# An antibody Fv against an AsnC family regulator

The target is an AsnC family transcriptional regulator from Paracoccaceae. The site is a helix bearing tyrosines and acidic side chains, together with the neighbouring strand.

Target sequence: MRAVFVQFRCTPGRTYEVADAIYDREVVSELYSTSGEYDLLAKVYIPEEEDVGRFLSDRLFDIPGIVRTLTTMTFRAF

Starting Fv: VH: QVQLQQSGTELVMPGASVKMSCKASGYTFTQVDYHWVKQRPGQGLEWIGSIDYGTSDTSHNEKFKGKATLTVDESSSTAYMQLSSLTSEDSAVYFCSRSHGLVRVLRYWGQGTSVTVSS VL: DIVLTQSPAILSVSPGERVSFSCRASQNIGNSLHWYQQRTNESPRLIIKYTTTLLSGIPSRFSGSGSGTDFTLSINSVESEDIADYYCQQGESLPITFGGGTKLELK

Predicted structure:
Amino acid sequence: MRAVFVQFRCTPGRTYEVADAIYDREVVSELYSTSGEYDLLAKVYIPEEEDVGRFLSDRLFDIPGIVRTLTTMTFRAF
Amino acid sequence: QVQLQQSGTELVMPGASVKMSCKASGYTFTQVDYHWVKQRPGQGLEWIGSIDYGTSDTSHNEKFKGKATLTVDESSSTAYMQLSSLTSEDSAVYFCSRSHGLVRVLRYWGQGTSVTVSS
Amino acid sequence: DIVLTQSPAILSVSPGERVSFSCRASQNIGNSLHWYQQRTNESPRLIIKYTTTLLSGIPSRFSGSGSGTDFTLSINSVESEDIADYYCQQGESLPITFGGGTKLELK
């Protein structure tokens, strides 16, 4: 399993609705509301054999109310 | 998929206490709140309170403050509610439910625990 | 506390009819209004969240609408399996509150 961090910018007024939809997909280990250019930060564990882009697109990015995303790949935890 | 299994039926004397459980299985996610909901026979739903699974922080409906004590056991993925000083008004079905910590949508429900306080 | 008022208390309809359930909030709750179905001797079941979002496995004859203070649950062609109590719930502020419920029954 590899940890990947995804930030979500949501349609104004729909952040908690999007967060709830993300939770329902049962793929995130942690989800936070954030300030700044993005509204949500998710930590996602992805099997090493999976394509990260396809995994996220298939499981998360079709949720209504997502305006844009930023995915941060990780290499090593300290 | 998440399943919530509640403890069994309780028949208790007035003035006693009862402690019921709600065990979660399936998808593991620790940023959740466990909620407790009361339903008297033939009546509607009443929110008792909630507990943050990770921090043990609680919120109560003011009506139930002092009546209901909410706890969690992280090692067993189990939430508990203890009702104290039982009266006939406490005879009801008590549901546990689980929401994600950012939202208050009661997505997953246990089967309910029936409590009957004898007269 | 946010009060949710459901009306009517009882809806009696024939199979195949369209039915609407009303829920009114004592203050603006945006779209943070959720609907539950409870059949006799069962736990409540979430059917619609955030006013309009149908849960997986819920028949498409169910729909939700509204915003702010006025919300509606609709069934466009009632079936016998829809006989239940229906509750609205707000999560905008604590304490979480439910409406008093509307009982759906067949004529």

All structures and outcomes here come from computational predictions of the interface, and none is measured. Antibody residues carry H: or L: for the heavy or light chain, numbered sequentially along each; target residues have no prefix.

In the starting design, our first running best, CDR-H1 lies along Glu26 to Leu31, while CDR-H3 covers Tyr16, Asp20 and Tyr23 on the helix. The light chain meets the acidic Glu17, Asp20 and Asp24.

## The heavy-chain loops around Tyr23

H:F29M/H:V103P is predicted to be neutral and is not kept. In CDR-H1, methionine retains the phenylalanine's contacts with Tyr23, Ser29 and Glu30 but loses Val28. In CDR-H3, proline sits against Tyr16 and Asp20 as valine does.

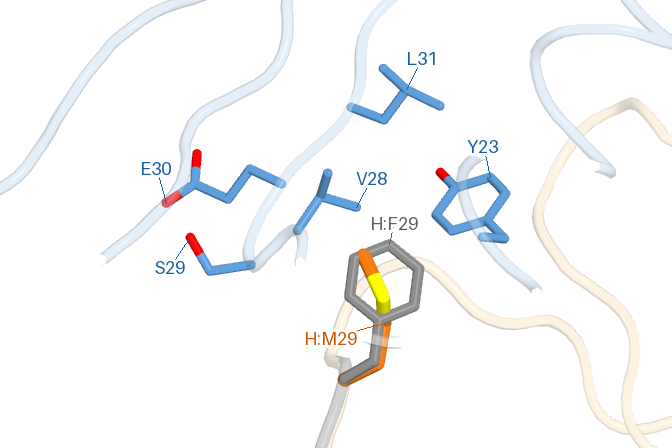
H:F29M near Tyr23, Ser29 and Glu30, with the old side chain gray, the new one orange and target residues blue. The close-ups each come from a single predicted structure, whose polar contacts are dashed; the description keeps to bonds found in a majority of the models.

With H:L102I/L:K49R, predicted binding is weaker. H:Leu102 ordinarily rests against Tyr16, Tyr23 and Leu31, and the framework residue L:Lys49 forms salt bridges with Asp20 and Asp24. The variant cannot be placed reliably, so contacts do not explain the loss.

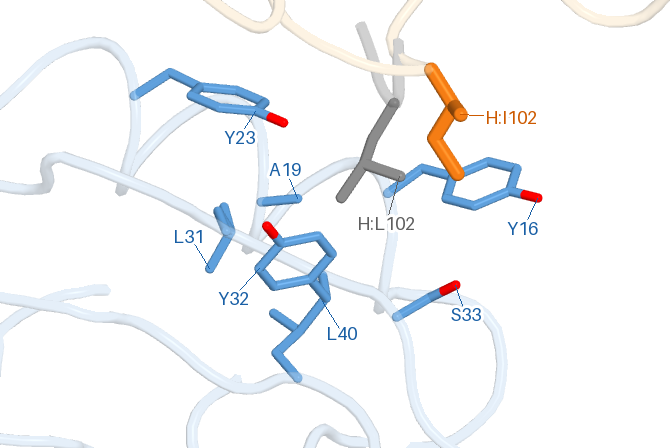
H:L102I among Tyr16, Tyr23 and Leu31.

H:F29L/H:H100Y leaves predicted affinity about the same. Tyrosine keeps the histidine's contact with Tyr23 and adds a hydrogen bond to Asp24, while the smaller leucine gives up Val28 and Glu30. Gain and loss may cancel.

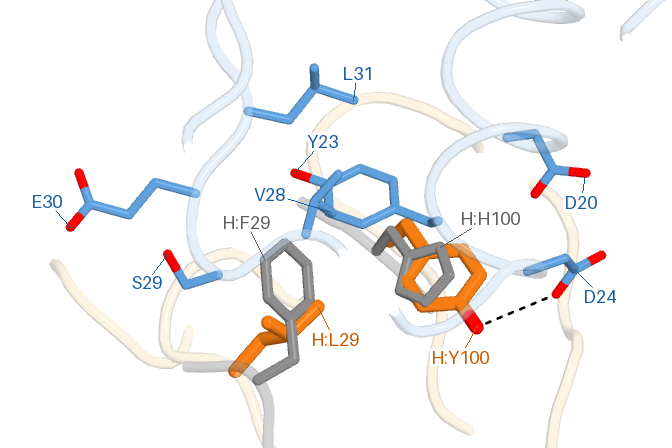
H:F29L/H:H100Y beside Tyr23, Asp24 and Ser29.

H:H100R/H:V103I is a poorer predicted binder. It enlarges the side chains facing Tyr23, Tyr16 and Asp20, but without a dependable model of the complex, crowding is only a guess.

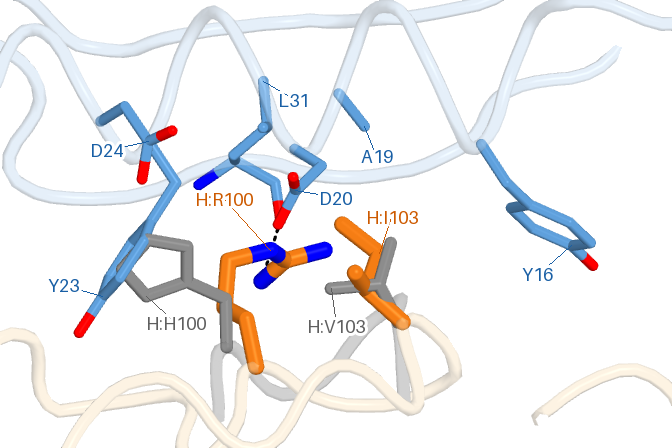
H:H100R/H:V103I near Tyr16, Asp20 and Tyr23.

For H:H100K/H:L102I/L:G30Y, predicted affinity increases, and it becomes the running best. Lysine stays against Tyr23. Isoleucine keeps the leucine's partners, adds Ala19, Tyr32 and Ser33, and hydrogen-bonds through its backbone to Tyr23. In CDR-L1, tyrosine reaches Gly13, where glycine had no steady contact. The broader nonpolar coverage plausibly outweighs H:Tyr27 losing Glu26 and Val28. No single substitution earns the credit, and H:L102I also appears in an earlier, weaker variant.

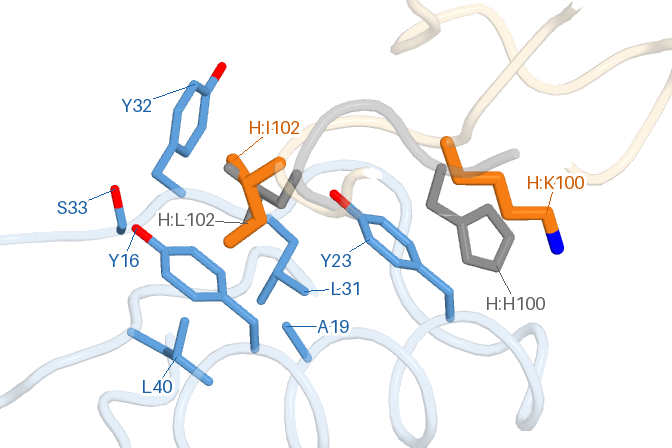
H:H100K/H:L102I with Ala19, Tyr23, Tyr32 and Ser33.

## The helix face and the neighbouring strand

H:G101I/L:Y50K has a large negative predicted effect, with no reliable binding geometry. In the running best, H:Gly101 only grazes Tyr23, while L:Tyr50 of CDR-L2 covers Tyr16, Glu17 and Asp20 and hydrogen-bonds to the Tyr16 backbone. Lysine's charge may be a poor exchange for that flat ring, even beside acids, though the isoleucine could also be responsible.

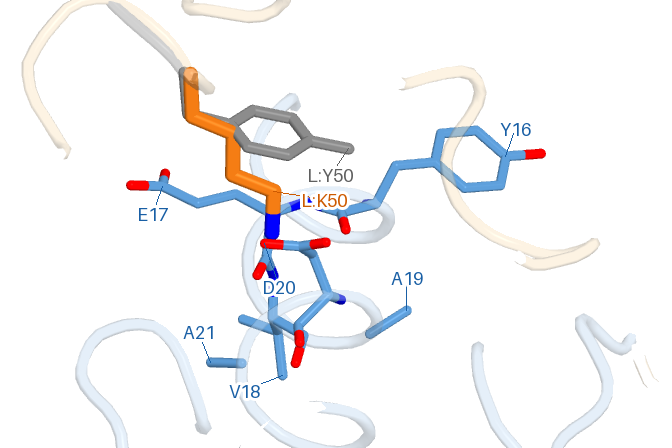
L:Y50K laid onto the earlier design's pose, beside Tyr16, Glu17 and Asp20.

L:S32N/L:Y50F is predicted to be beneficial and is carried forward. Phenylalanine keeps the ring contacts without the hydrogen bond, so the hydroxyl looks dispensable. Asparagine just brushes Tyr16, whereas serine had no steady partner. H:Ile102 meanwhile loses its packing with Tyr16, Tyr23 and Leu31, and the contacts do not readily explain the gain.

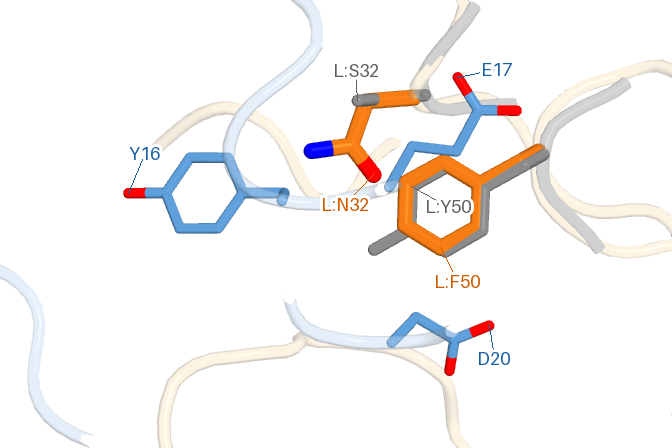
L:S32N/L:Y50F facing Tyr16, Glu17 and Asp20.

The predicted effect of H:F29S/H:Q31M is neutral. Serine abandons Tyr23, while methionine trades the glutamine's hydrogen bond to the Leu31 backbone for contact with Tyr23, Val28 and Ser29, keeping Glu30. One nonpolar side chain may be standing in for the other.

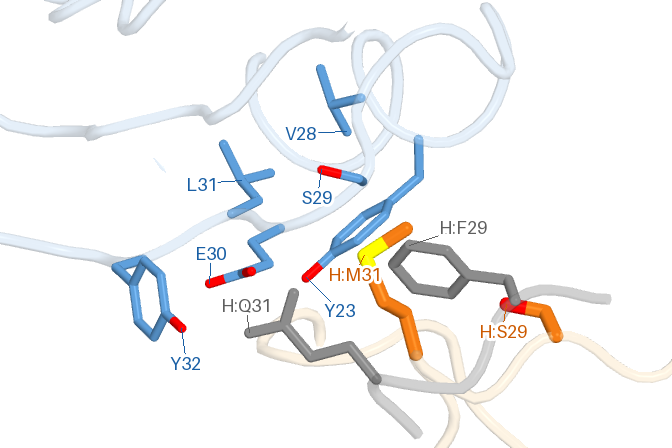
H:F29S/H:Q31M beside Tyr23 and Val28 to Tyr32.

Predicted affinity decreases sharply with L:N31H/L:F50M. These substitutions remove the asparagine that hydrogen-bonds to Glu17 and the ring lying on the helix. The variant's placement is uncertain, and either loss could matter.

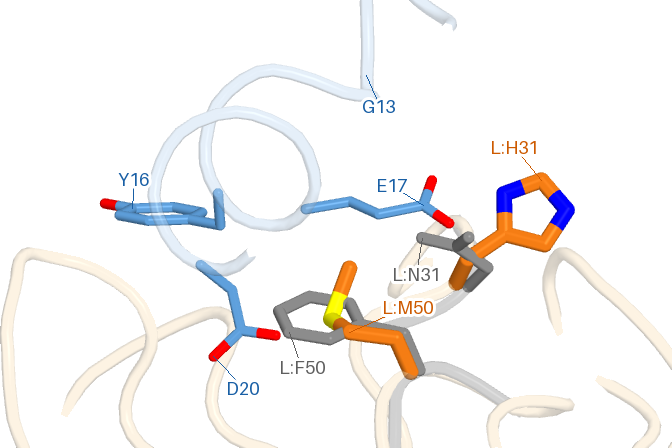
L:N31H/L:F50M superposed on the earlier design's pose, near Tyr16, Glu17 and Asp20.

H:K100F/L:Y30R/L:N31H is predicted to be deleterious. Phenylalanine reaches beyond Tyr23 to Ala19 and Leu31, but the Fv shifts. CDR-L1 lets go of Gly13 and Glu17, and H:Ile102 loses Ala19, Ser33 and its hydrogen bond to Tyr23. The new heavy-chain contacts apparently do not compensate.

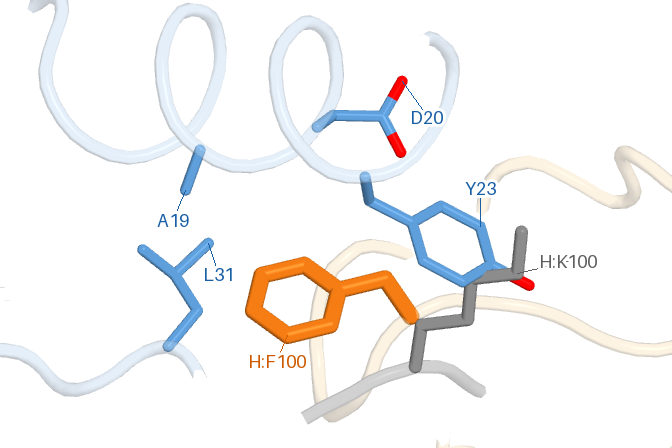
H:K100F among Ala19, Tyr23 and Leu31.

H:F29V/H:G101A leaves predicted binding essentially unchanged. The short valine no longer reaches Tyr23. The alanine backbone gains a hydrogen bond to that tyrosine as H:Ile102 loses its own, which looks like an even exchange.

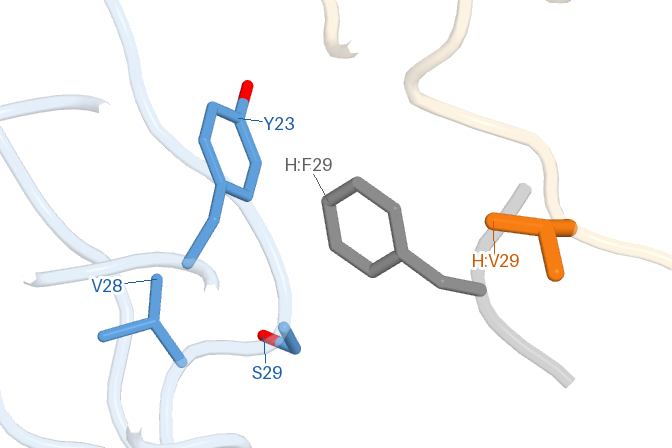
H:F29V near Tyr23, Val28 and Ser29.

L:Y30L/L:N31D/L:E92Y is a far poorer predicted binder, with no trustworthy pose. The replaced residues respectively contact Gly13, hydrogen-bond to Glu17 and, from CDR-L3, skim Tyr16. Repulsion between the new aspartate and Glu17 is a plausible contributor.

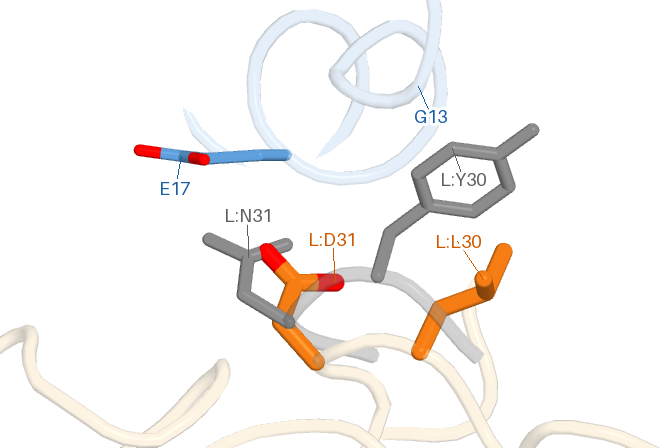
L:Y30L/L:N31D beside Gly13 and Glu17.

With H:K100F/H:R104I/L:N31K, predicted binding is much weaker. The original residues meet Tyr23, the edge of Tyr16 and Glu17, and their replacements cannot be located with confidence. Offering Glu17 a positive charge is evidently not enough in this combination.

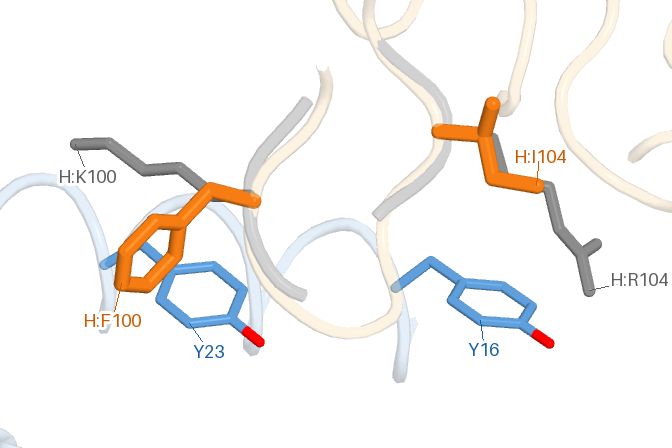
H:K100F/H:R104I laid onto the earlier design's pose, with Tyr16 and Tyr23.

## The strand and the rim of the site

The predicted effect of H:Q31M/H:G101T is positive, making it the running best. Methionine gives up the hydrogen bond to Leu31 and lies across Tyr23, Glu30, Leu31 and Tyr32, its flexible nonpolar chain spanning helix and strand. Where glycine made glancing contact, threonine hydrogen-bonds to Tyr23 through both backbone and side chain. H:Ile102 loses Ala19 and its own bond to Tyr23 but gains Tyr16, Leu31 and Tyr32. Either substitution, or the pair, may account for the improvement.

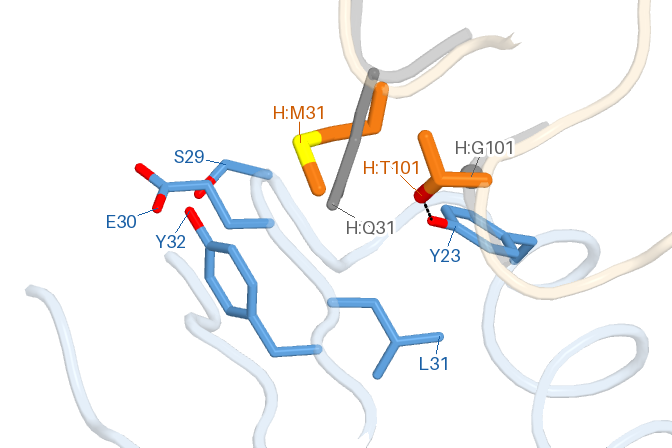
H:Q31M/H:G101T with Tyr23, Glu30, Leu31 and Tyr32.

H:Y34F/L:E92Q is predicted to be neutral. Neither ring at H:34 in CDR-H1 steadily contacts the target, and glutamine leans on Tyr16 as glutamate does, suggesting that this charge matters little.

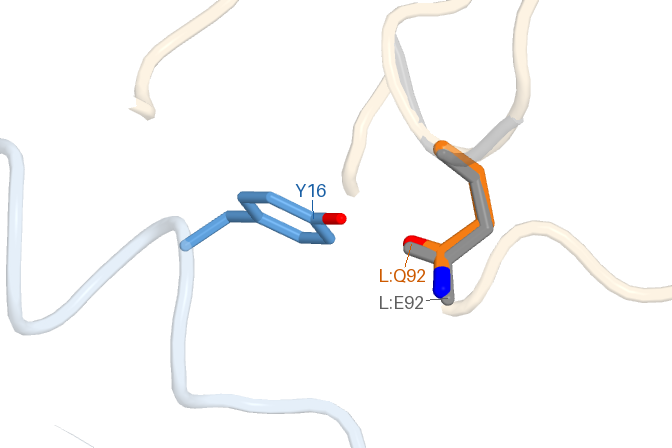
L:E92Q beside Tyr16.

H:R104L/L:E92Q makes no clear difference to predicted affinity. Leucine drops the arginine's marginal contact with Tyr16, and glutamine now only grazes that ring. Both positions seem peripheral.

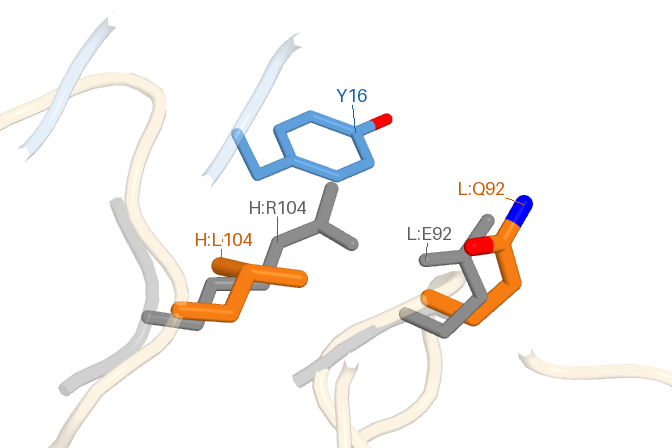
H:R104L/L:E92Q around Tyr16.

For H:Y53L/H:R104L/L:E92Q, the predicted effect is again neutral. Contact with Tyr16 thins in the same way, and H:53 in CDR-H2 has no steady partner as either tyrosine or leucine.

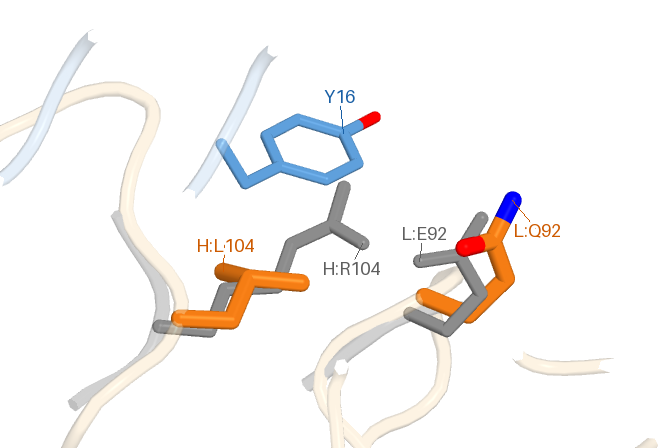
The H:R104L/L:E92Q substitutions of this variant, with Tyr16.

H:F29S/H:Y34F gives weaker predicted binding. Serine loses the phenylalanine's contacts with Tyr23 and Ser29, and H:Met31 loses Tyr32. H:34 still makes no steady contact, and H:Y34F was tolerated earlier, so the serine is the likelier cause. Earlier variants replaced H:Phe29 without net cost, so its value may depend on the surrounding residues.

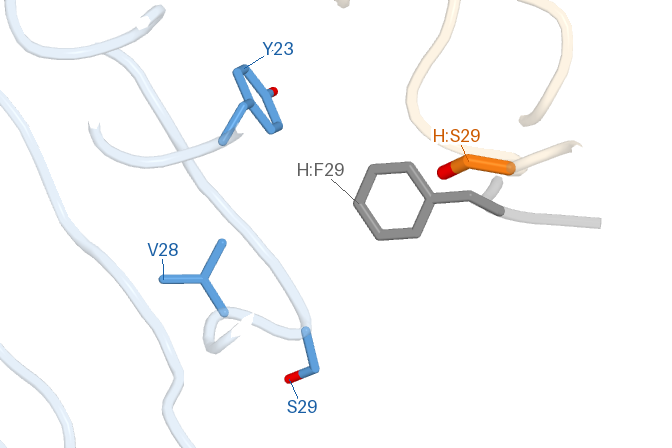
H:F29S near Tyr23, Val28 and Ser29.

## The whole interface

The overall best design carries H:Q31M/H:H100K/H:G101T/H:L102I and L:G30Y/L:S32N/L:Y50F. It is a far better predicted binder than the start, and its interface is modelled with moderate confidence.

Final Fv: VH: QVQLQQSGTELVMPGASVKMSCKASGYTFTMVDYHWVKQRPGQGLEWIGSIDYGTSDTSHNEKFKGKATLTVDESSSTAYMQLSSLTSEDSAVYFCSRSKTIVRVLRYWGQGTSVTVSS VL: DIVLTQSPAILSVSPGERVSFSCRASQNIYNNLHWYQQRTNESPRLIIKFTTTLLSGIPSRFSGSGSGTDFTLSINSVESEDIADYYCQQGESLPITFGGGTKLELK

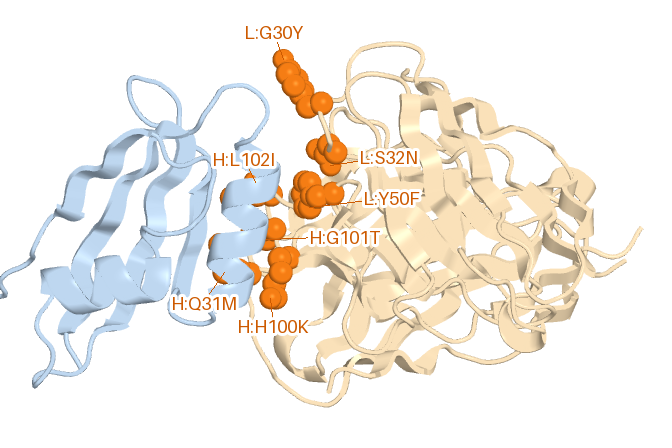
The final complex, with the target pale blue, the binder pale orange and side chains that differ from the start as orange spheres.

Between helix and strand, the predictions favor nonpolar coverage around Tyr23 and Leu31: methionine at H:31, isoleucine at H:102 and, in this setting, phenylalanine at H:29. Threonine at H:101 supplies hydrogen bonds to Tyr23, with H:Lys100 and H:Val103 resting alongside.

On the acidic helix face, they favor an aromatic ring at L:50 and a neutral amide at L:31 for Glu17. L:Lys49 pairs with Asp20 and Asp24, and L:Tyr30 extends the interface to Gly13. Because substitutions always came in groups, these individual preferences are inferences.

The predictions argue most against replacing L:Asn31 or removing the ring at L:50, since every variant that does either fares worse, even when it brings positive charge to the acids. At the rim, H:Y34F, H:Y53L, H:R104L and L:E92Q appear tolerable but offer no predicted gain.